Client: My target is a NAC domain-containing protein from fabids: MTSIKGMESMPVGFRFRPTDEELVGHYLRLKVEGNDSQFHVIPEVNVCKWEPSDLPKFSVIKSDDQEWFFFSPRDYKSSNSNRTNRATKSGYWKVTGKDRKIKAKGTDDVIGTKKTLVFHRGRVRDGVRTNWVMHEYQSIVTLPRQVGGVHVNALNLVHT
My starting design is an 82-residue minibinder: DLNKELNDFIEEKFPSFEPIKKLDISKKPEKIKEIIKEIIKYAKEGAKGVKGEFDEGYYLIKAIQNGDEKLLKEILEKAKKN

The two are predicted to dock like this:
Amino acid sequence: MTSIKGMESMPVGFRFRPTDEELVGHYLRLKVEGNDSQFHVIPEVNVCKWEPSDLPKFSVIKSDDQEWFFFSPRDYKSSNSNRTNRATKSGYWKVTGKDRKIKAKGTDDVIGTKKTLVFHRGRVRDGVRTNWVMHEYQSIVTLPRQVGGVHVNALNLVHT
Amino acid sequence: DLNKELNDFIEEKFPSFEPIKKLDISKKPEKIKEIIKEIIKYAKEGAKGVKGEFDEGYYLIKAIQNGDEKLLKEILEKAKKN
Repeated sequence: MTSIKGMESMPVGFRFRPTDEELVGHYLRLKVEGNDSQFHVIPEVNVCKWEPSDLPKFSVIKSDDQEWFFFSPRDYKSSNSNRTNRATKSGYWKVTGKDRKIKAKGTDDVIGTKKTLVFHRGRVRDGVRTNWVMHEYQSIVTLPRQVGGVHVNALNLVHT
Repeated sequence: DLNKELNDFIEEKFPSFEPIKKLDISKKPEKIKEIIKEIIKYAKEGAKGVKGEFDEGYYLIKAIQNGDEKLLKEILEKAKKN
């Protein structure tokens, strides 16, 4: 019954630190299924419309840990991962490292994937690596929009 | 020990809330401790009254930290509902 719309911070002495399995299996899944009425801790923002330094102001939970969480729309027009789809005004997000599979707790069942991206300032060939890191989570569960499906990824933004 | 029981409960029921420092209610009034113990009892008996959602964890932890008897009683009544 009680809304948390006015929540400005975590309780003193606590961090919002979901595991990868919780992010994908709980928060992202509820969002994708349209059943997220019970929490507002992870706001929806189109992250490519903003510079990384702009994104923290949209976070519901203030954090001294330099990390923030968002849902962001998927790019439905391209199945290819390319750097032009992840460009911002000042730079671009570049995929780094191996993609990881996220499994349901205590099982071998894959429930989603995790990509790590690093923000580079400048043009693609001349970009300079920054300390902005993004973990992008995608659920294997999808629903058509016609039955209430929401097409987003979960993101964990970190400034190291 | 009620501190241990409380902290184990928070970790199990609300795992997204990572403590930097575990809760310590040893100096809280006995009436507050009793309400907390009842909340844990009813919450463990089923998912129906306390589902482990973010809002539930947030307000429970805040009520404990503030010694907010009114809010703790409200949480207890919600936890009793099947």
How does it sit?

Consultant: Every structure here, and every gain, loss or tie, is computed rather than measured. Binder Ser16, Glu18 and Ile20 pair backbone to backbone with target Arg17, Arg15 and Gly13. The binder's third helix lays Phe54, Tyr58 and Ile61 on a hydrophobic patch that includes target Met7, Met10, Pro11 and Phe14.

Client: Do p.Ser16Arg, p.Ile61Val and p.Lys62Arg make it a weaker binder?

Consultant: Yes, it is predicted to be weaker. Arginine at binder position 16 keeps the backbone pairing but loses serine's hydrogen bond to target Tyr27 and its fit against Phe16 and Pro18. It may be too bulky, though three replacements share this result.

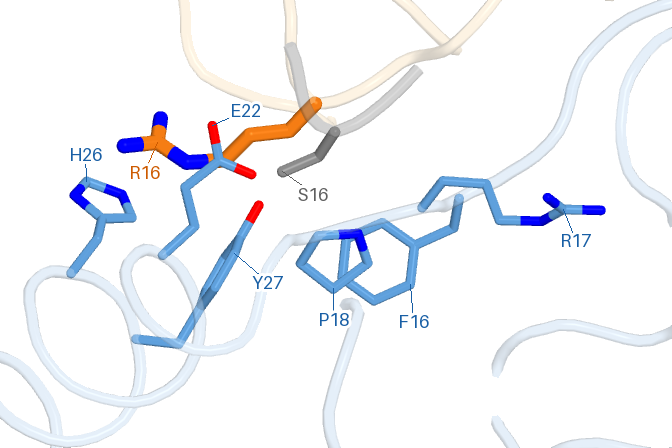
Binder p.Ser16Arg near target Pro18, Glu22 and Tyr27, with the old side chain gray, the new one orange and target residues blue. Dashes in these pictures mark polar contacts in a single prediction; the text goes by what most predictions agree on, which may be fewer bonds.

Client: Are p.Ser16Asp, p.Phe17Met and p.Tyr59Arg likely to strengthen binding?

Consultant: No, they are expected to weaken it. Aspartate preserves serine's contacts, but binder Met17 misses target Phe14, and binder Arg59 loses tyrosine's hydrogen bond to the target Ser3 backbone. Either loss could matter.

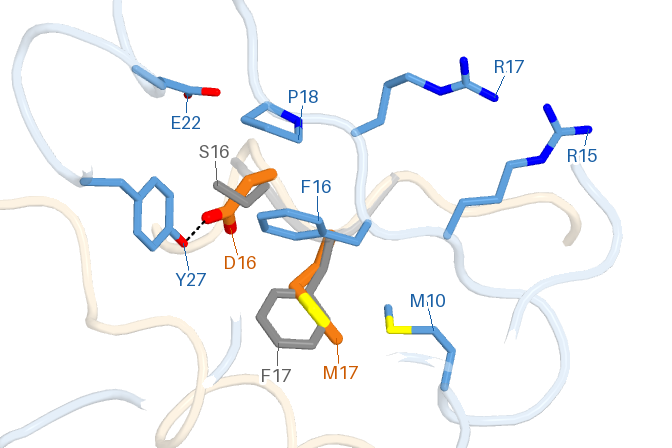
Binder p.Ser16Asp and p.Phe17Met near target Met10, Phe16 and Tyr27.

Client: Tell me plainly whether p.Pro15Asp, p.Phe54Leu and p.Asp55Arg help or harm binding.

Consultant: They harm predicted binding badly. This mutant has no reliable placement, so its contacts are unknown. It alters binder Pro15, which rests on target Glu22, shrinks a hydrophobic side chain and reverses the neighbouring charge.

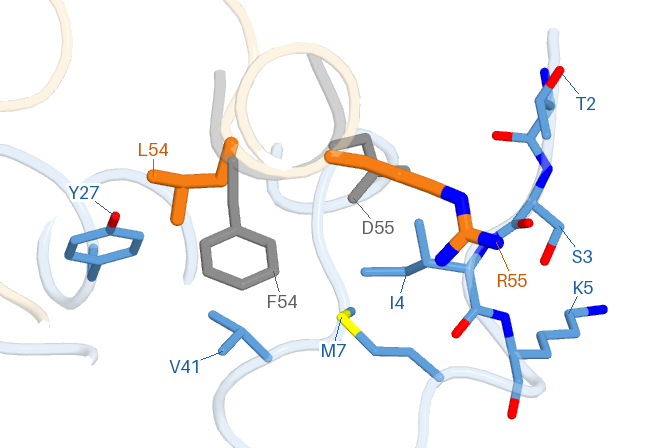
Binder p.Phe54Leu and p.Asp55Arg, laid onto the earlier pose, near target Met7, Tyr27 and Val41.

Client: Do p.Lys21Val and p.Glu53Asp weaken it?

Consultant: No, predicted binding is about unchanged, and the starting design remains the current lead. Binder position 21 only grazes target Gly13 either way, while the shorter Asp53 eases off target Gln38. Both positions look peripheral.

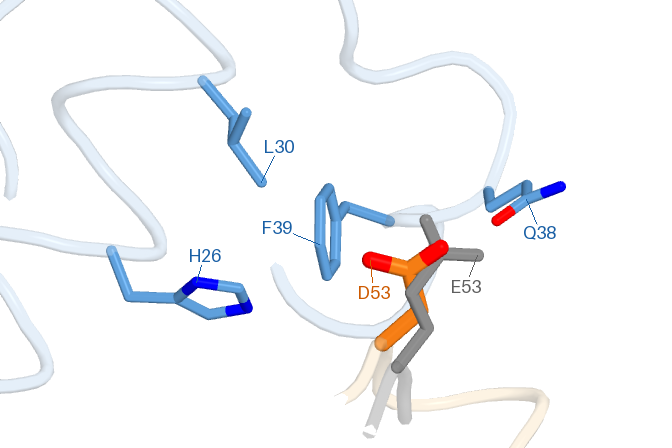
Binder p.Glu53Asp near target His26 and Gln38.

Client: Are p.Phe54Met, p.Ile61His and p.Gln65Arg likely to strengthen binding?

Consultant: No, the prediction is much weaker, with no dependable structure. In the current lead, Ile61 covers target Pro11 and Phe14, and Gln65 hydrogen-bonds to the target Val12 backbone. Polar histidine and charged arginine may suit that surface poorly.

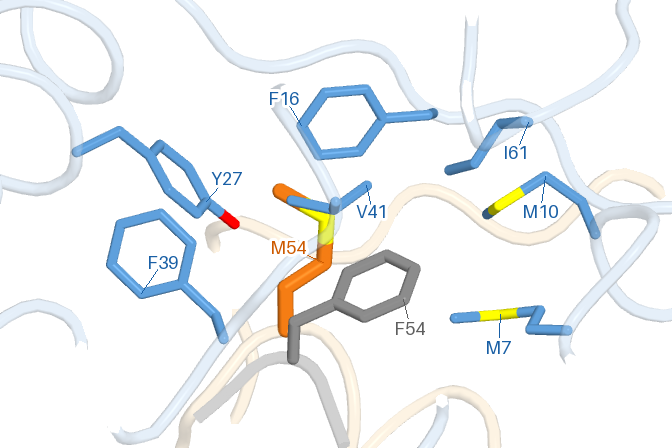
Binder p.Phe54Met, laid onto the earlier pose, near target Met10, Phe16 and Val41.

Client: Do p.Phe54Pro and p.Tyr58Phe help or harm?

Consultant: They help predicted binding, and this mutant becomes the current lead. Binder Pro54 trades target Met7 and Met10 for Tyr27 and Phe39, keeping Phe16 and Val41. Binder Phe58, lacking the hydroxyl, adds target Ser9, Met10 and Val41. New hydrogen bonds also link binder Gly52 to target His26 and binder Asp55 to the target His40 backbone. Compact proline may let the helix seat closer, though neither replacement is tested alone.

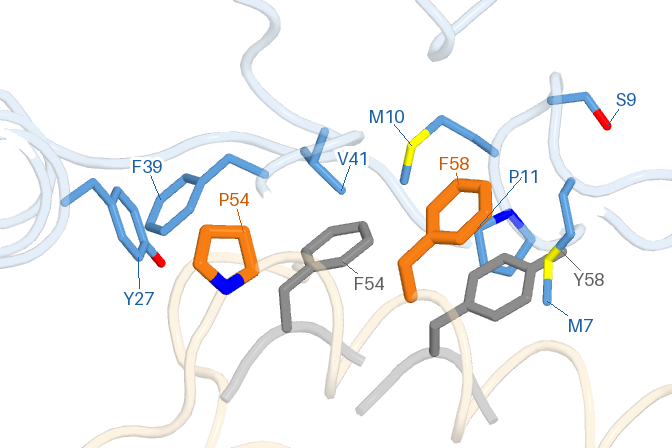
Binder p.Phe54Pro and p.Tyr58Phe near target Met10, Tyr27, Phe39 and Val41.

Client: Do p.Ile20Tyr and p.Leu23Gln make a weaker binder?

Consultant: Yes, far weaker as modelled. Both new side chains touch target Phe14, but binder Pro54 loses target Phe16, and binder Asp55 loses its bond to the target His40 backbone. Added bulk or polarity here may shift the distant helix.

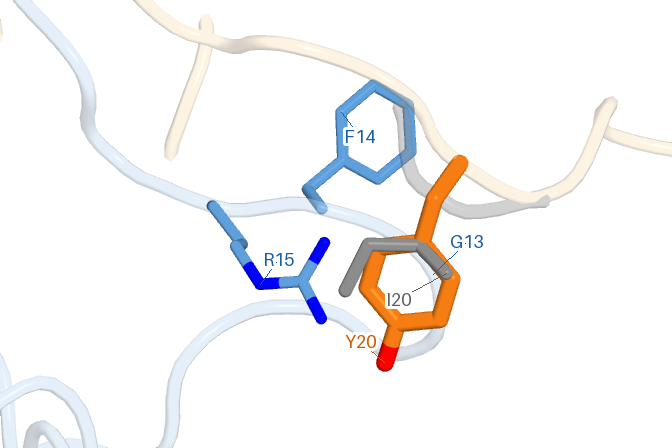
Binder p.Ile20Tyr near target Gly13, Phe14 and Arg15.

Client: Are p.Phe17Gln, p.Phe58Ile and p.Lys62Phe likely to strengthen binding?

Consultant: No, computed binding falls sharply, and no trustworthy arrangement emerges. The mutant removes two aromatic rings that flank target Met10, plausibly hollowing out the hydrophobic centre of the interface.

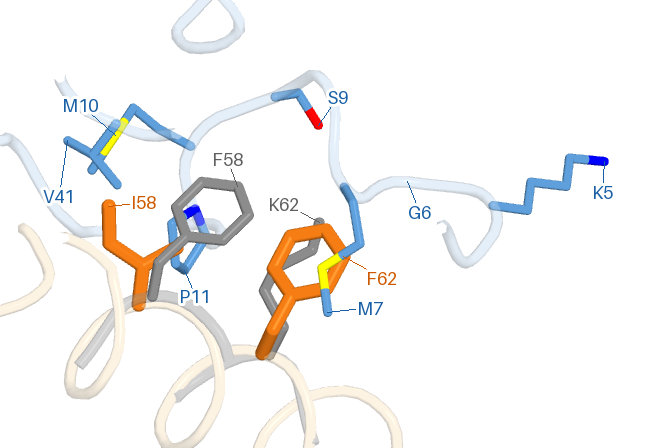
Binder p.Phe58Ile and p.Lys62Phe, laid onto the earlier pose, near target Met7, Met10 and Pro11.

Client: Plainly, do p.Pro15Lys, p.Ile20Thr and p.Asp55Tyr help or harm?

Consultant: They do severe predicted harm, leaving the placement uncertain. The current lead's Asp55 hydrogen-bonds to the backbone of target His40 and Val41. A bulky tyrosine probably cannot copy that small carboxylate, although the other replacements may contribute.

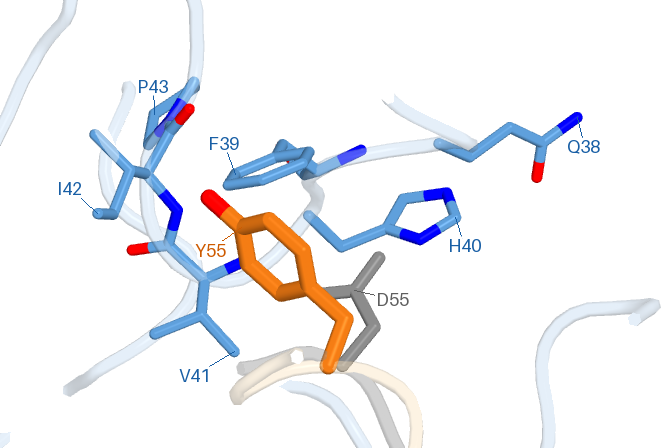
Binder p.Asp55Tyr, laid onto the earlier pose, near target Phe39, His40 and Val41.

Client: Do p.Pro19Gln and p.Gln65His weaken binding?

Consultant: Yes, greatly, by prediction. Binder Gln19 still meets target Phe14, but binder His65 loses the hydrogen bond to target Val12, perhaps because a ring lacks glutamine's flexible reach. Binder Phe58 also slips off target Met7 and Pro11.

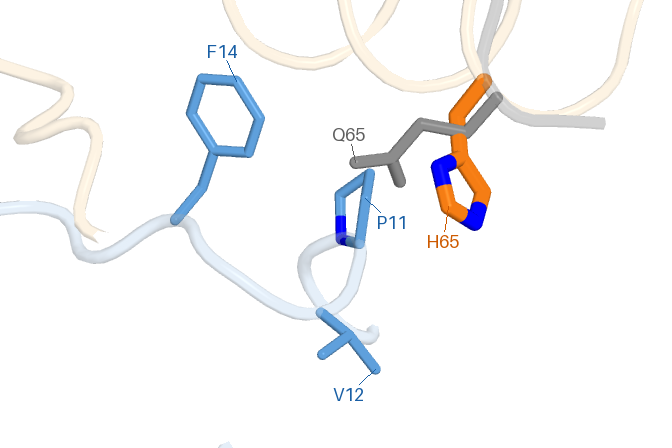
Binder p.Gln65His near target Pro11 and Val12.

Client: Are p.Glu18Val, p.Ile20Thr and p.Val50Ile likely to strengthen it?

Consultant: Yes, that is the prediction, and all three join the current lead. Binder Val18 gives up a salt bridge to target Arg17 but keeps the backbone pairing, and valine generally suits strands. Binder Thr20 adds a hydrogen bond to the target Gly13 backbone, while binder Ile50 makes no lasting contact. Threonine alone therefore seems unlikely to explain the earlier setback that includes it.

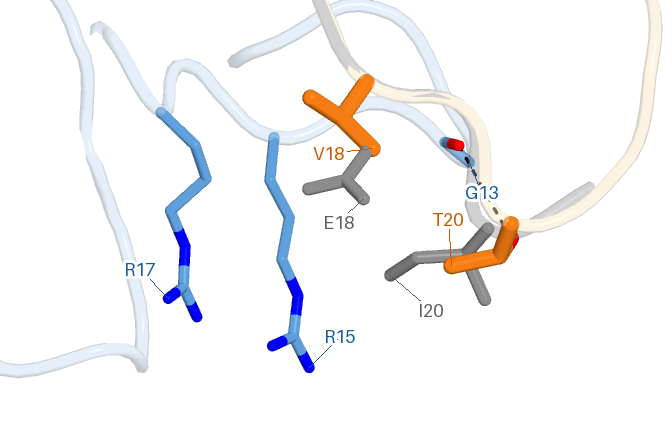
Binder p.Glu18Val and p.Ile20Thr near target Gly13, Arg15 and Arg17.

Client: Tell me whether p.Gly52His, p.Gln65Asp and p.Lys70Glu help or harm.

Consultant: They harm modelled binding greatly. Binder His52 loses glycine's backbone hydrogen bond to target His26, and the shorter Asp65 loses the bond to target Val12. Binder position 70 lies off the interface, so those losses are the likelier causes.

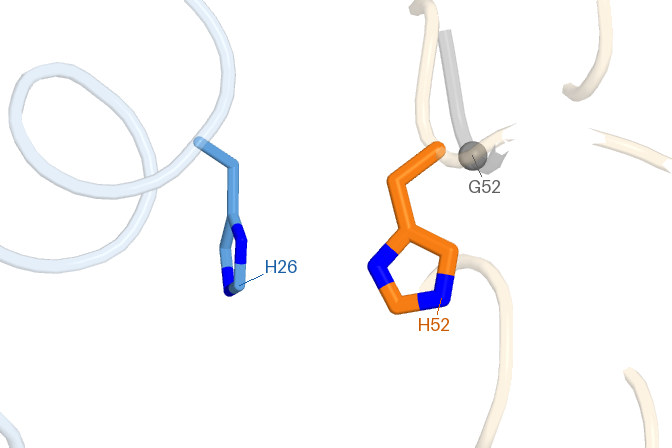
Binder p.Gly52His near target His26.

Client: Do p.Pro15Arg, p.Ile50Pro and p.Glu53Trp make a weaker binder?

Consultant: Yes, a far weaker one is predicted, with no credible pose to explain why. All three sit in binder loops, where moving prolines or adding bulk might disturb the approach to target Glu22 and Phe39.

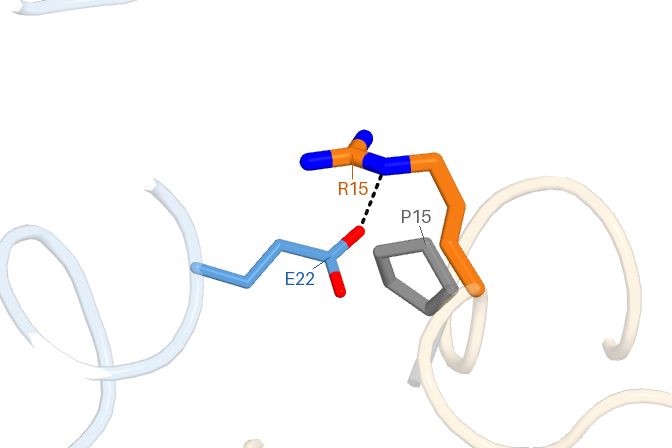
Binder p.Pro15Arg near target Glu22.

Client: Are p.Ile10Leu, p.Ala47Pro and p.Glu53Asp likely to strengthen binding?

Consultant: Yes, computed binding improves, making this the current lead. The contacts don't explain it: binder Leu10 and Pro47 have no consistent target partner, and Asp53 leans on target Phe39 just as glutamate does.

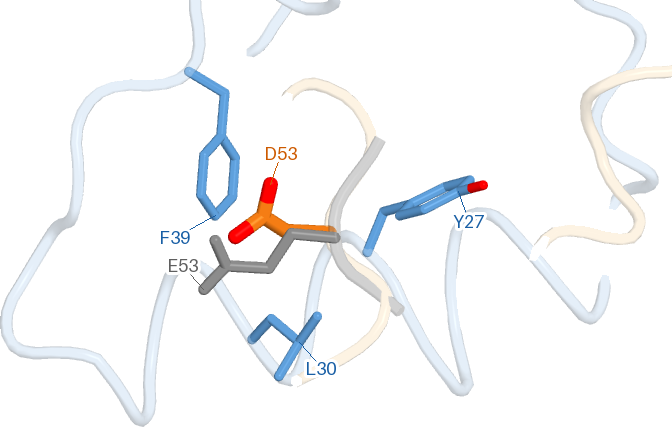
Binder p.Glu53Asp near target Tyr27, Leu30 and Phe39.

Client: Do p.Phe58His and p.Lys62Arg help or harm?

Consultant: They are expected to harm. Both new side chains hydrogen-bond to the target Gly6 backbone, but binder position 58 loses target Val41, and position 62 loses target Glu8 and Ser9. New polar bonds apparently cannot make up for those contacts.

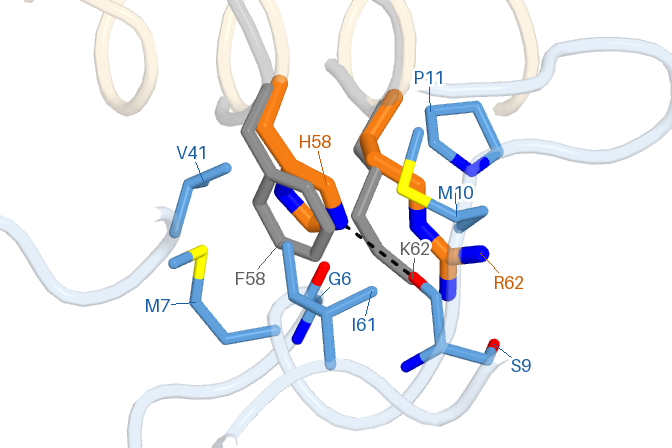
Binder p.Phe58His and p.Lys62Arg near target Gly6, Ser9, Pro11 and Val41.

Client: Do p.Val18Glu, p.Pro54Leu and p.Gln65Trp weaken it?

Consultant: Yes, predicted binding drops steeply, and the mutant cannot be placed reliably. Glutamate merely restores the starting residue, so suspicion falls on losing proline's fit between target Tyr27 and Val41, or glutamine's bond to target Val12.

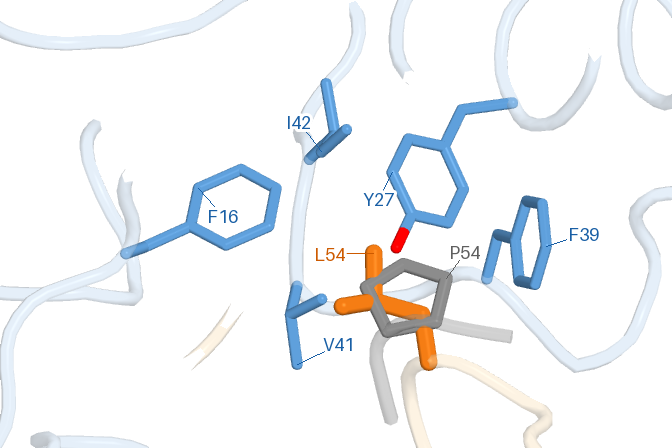
Binder p.Pro54Leu near target Phe16, Tyr27, Phe39 and Val41.

Client: Are p.Lys21Arg and p.Asp55Glu likely to strengthen binding?

Consultant: No, it is modelled as much weaker. Binder position 21 still only brushes target Gly13. Binder Glu55 keeps the bond to target Val41 but loses those to His40, and binder Asp53 leaves target Phe39. Charge is conserved, so length probably matters.

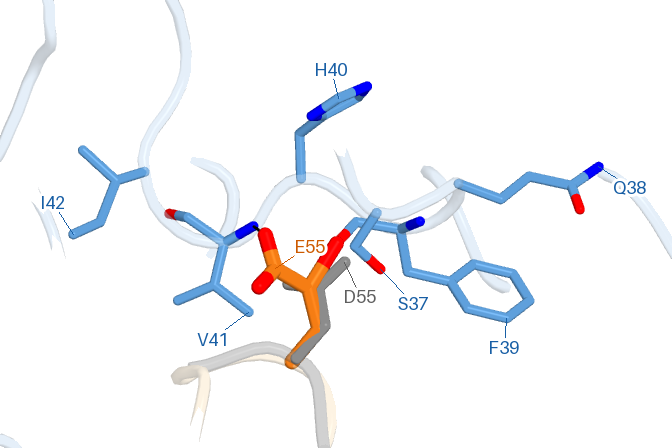
Binder p.Asp55Glu near target Phe39, His40 and Val41.

Client: Which design comes out best?

Consultant: The current lead, predicted to bind far better than the start, with a confidently modelled interface. It carries p.Ile10Leu, p.Glu18Val, p.Ile20Thr, p.Ala47Pro, p.Val50Ile, p.Glu53Asp, p.Phe54Pro and p.Tyr58Phe.
Its sequence is: DLNKELNDFLEEKFPSFVPTKKLDISKKPEKIKEIIKEIIKYAKEGPKGIKGDPDEGFYLIKAIQNGDEKLLKEILEKAKKN

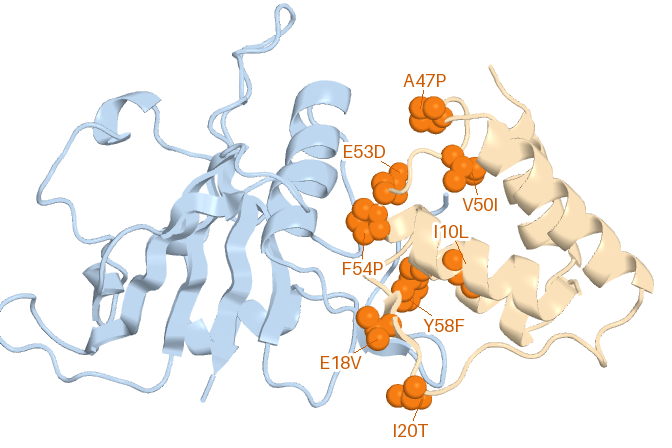
The final complex, with the target pale blue, the binder pale orange and side chains that differ from the start as orange spheres.

Client: What does this target want from a binder?

Consultant: The predictions favor backbone pairing along target Gly13 to Arg17, with small Ser16, strand-friendly Val18 and hydrogen-bonding Thr20 on the binder. They favor binder Phe17 and Phe58 around target Met10, and compact Pro54 against target Phe16, Tyr27, Phe39 and Val41. Around that hydrophobic centre, binder Gly52, Asp55 and Gln65 supply hydrogen bonds to target His26, His40 and Val12, respectively.

They disfavor mutants with charge at binder position 16, polar residues at 17 or 58, larger side chains at 52 or 55, or replacements of Pro15 or Gln65. Because the replacements come in groups, each single-position preference remains an inference.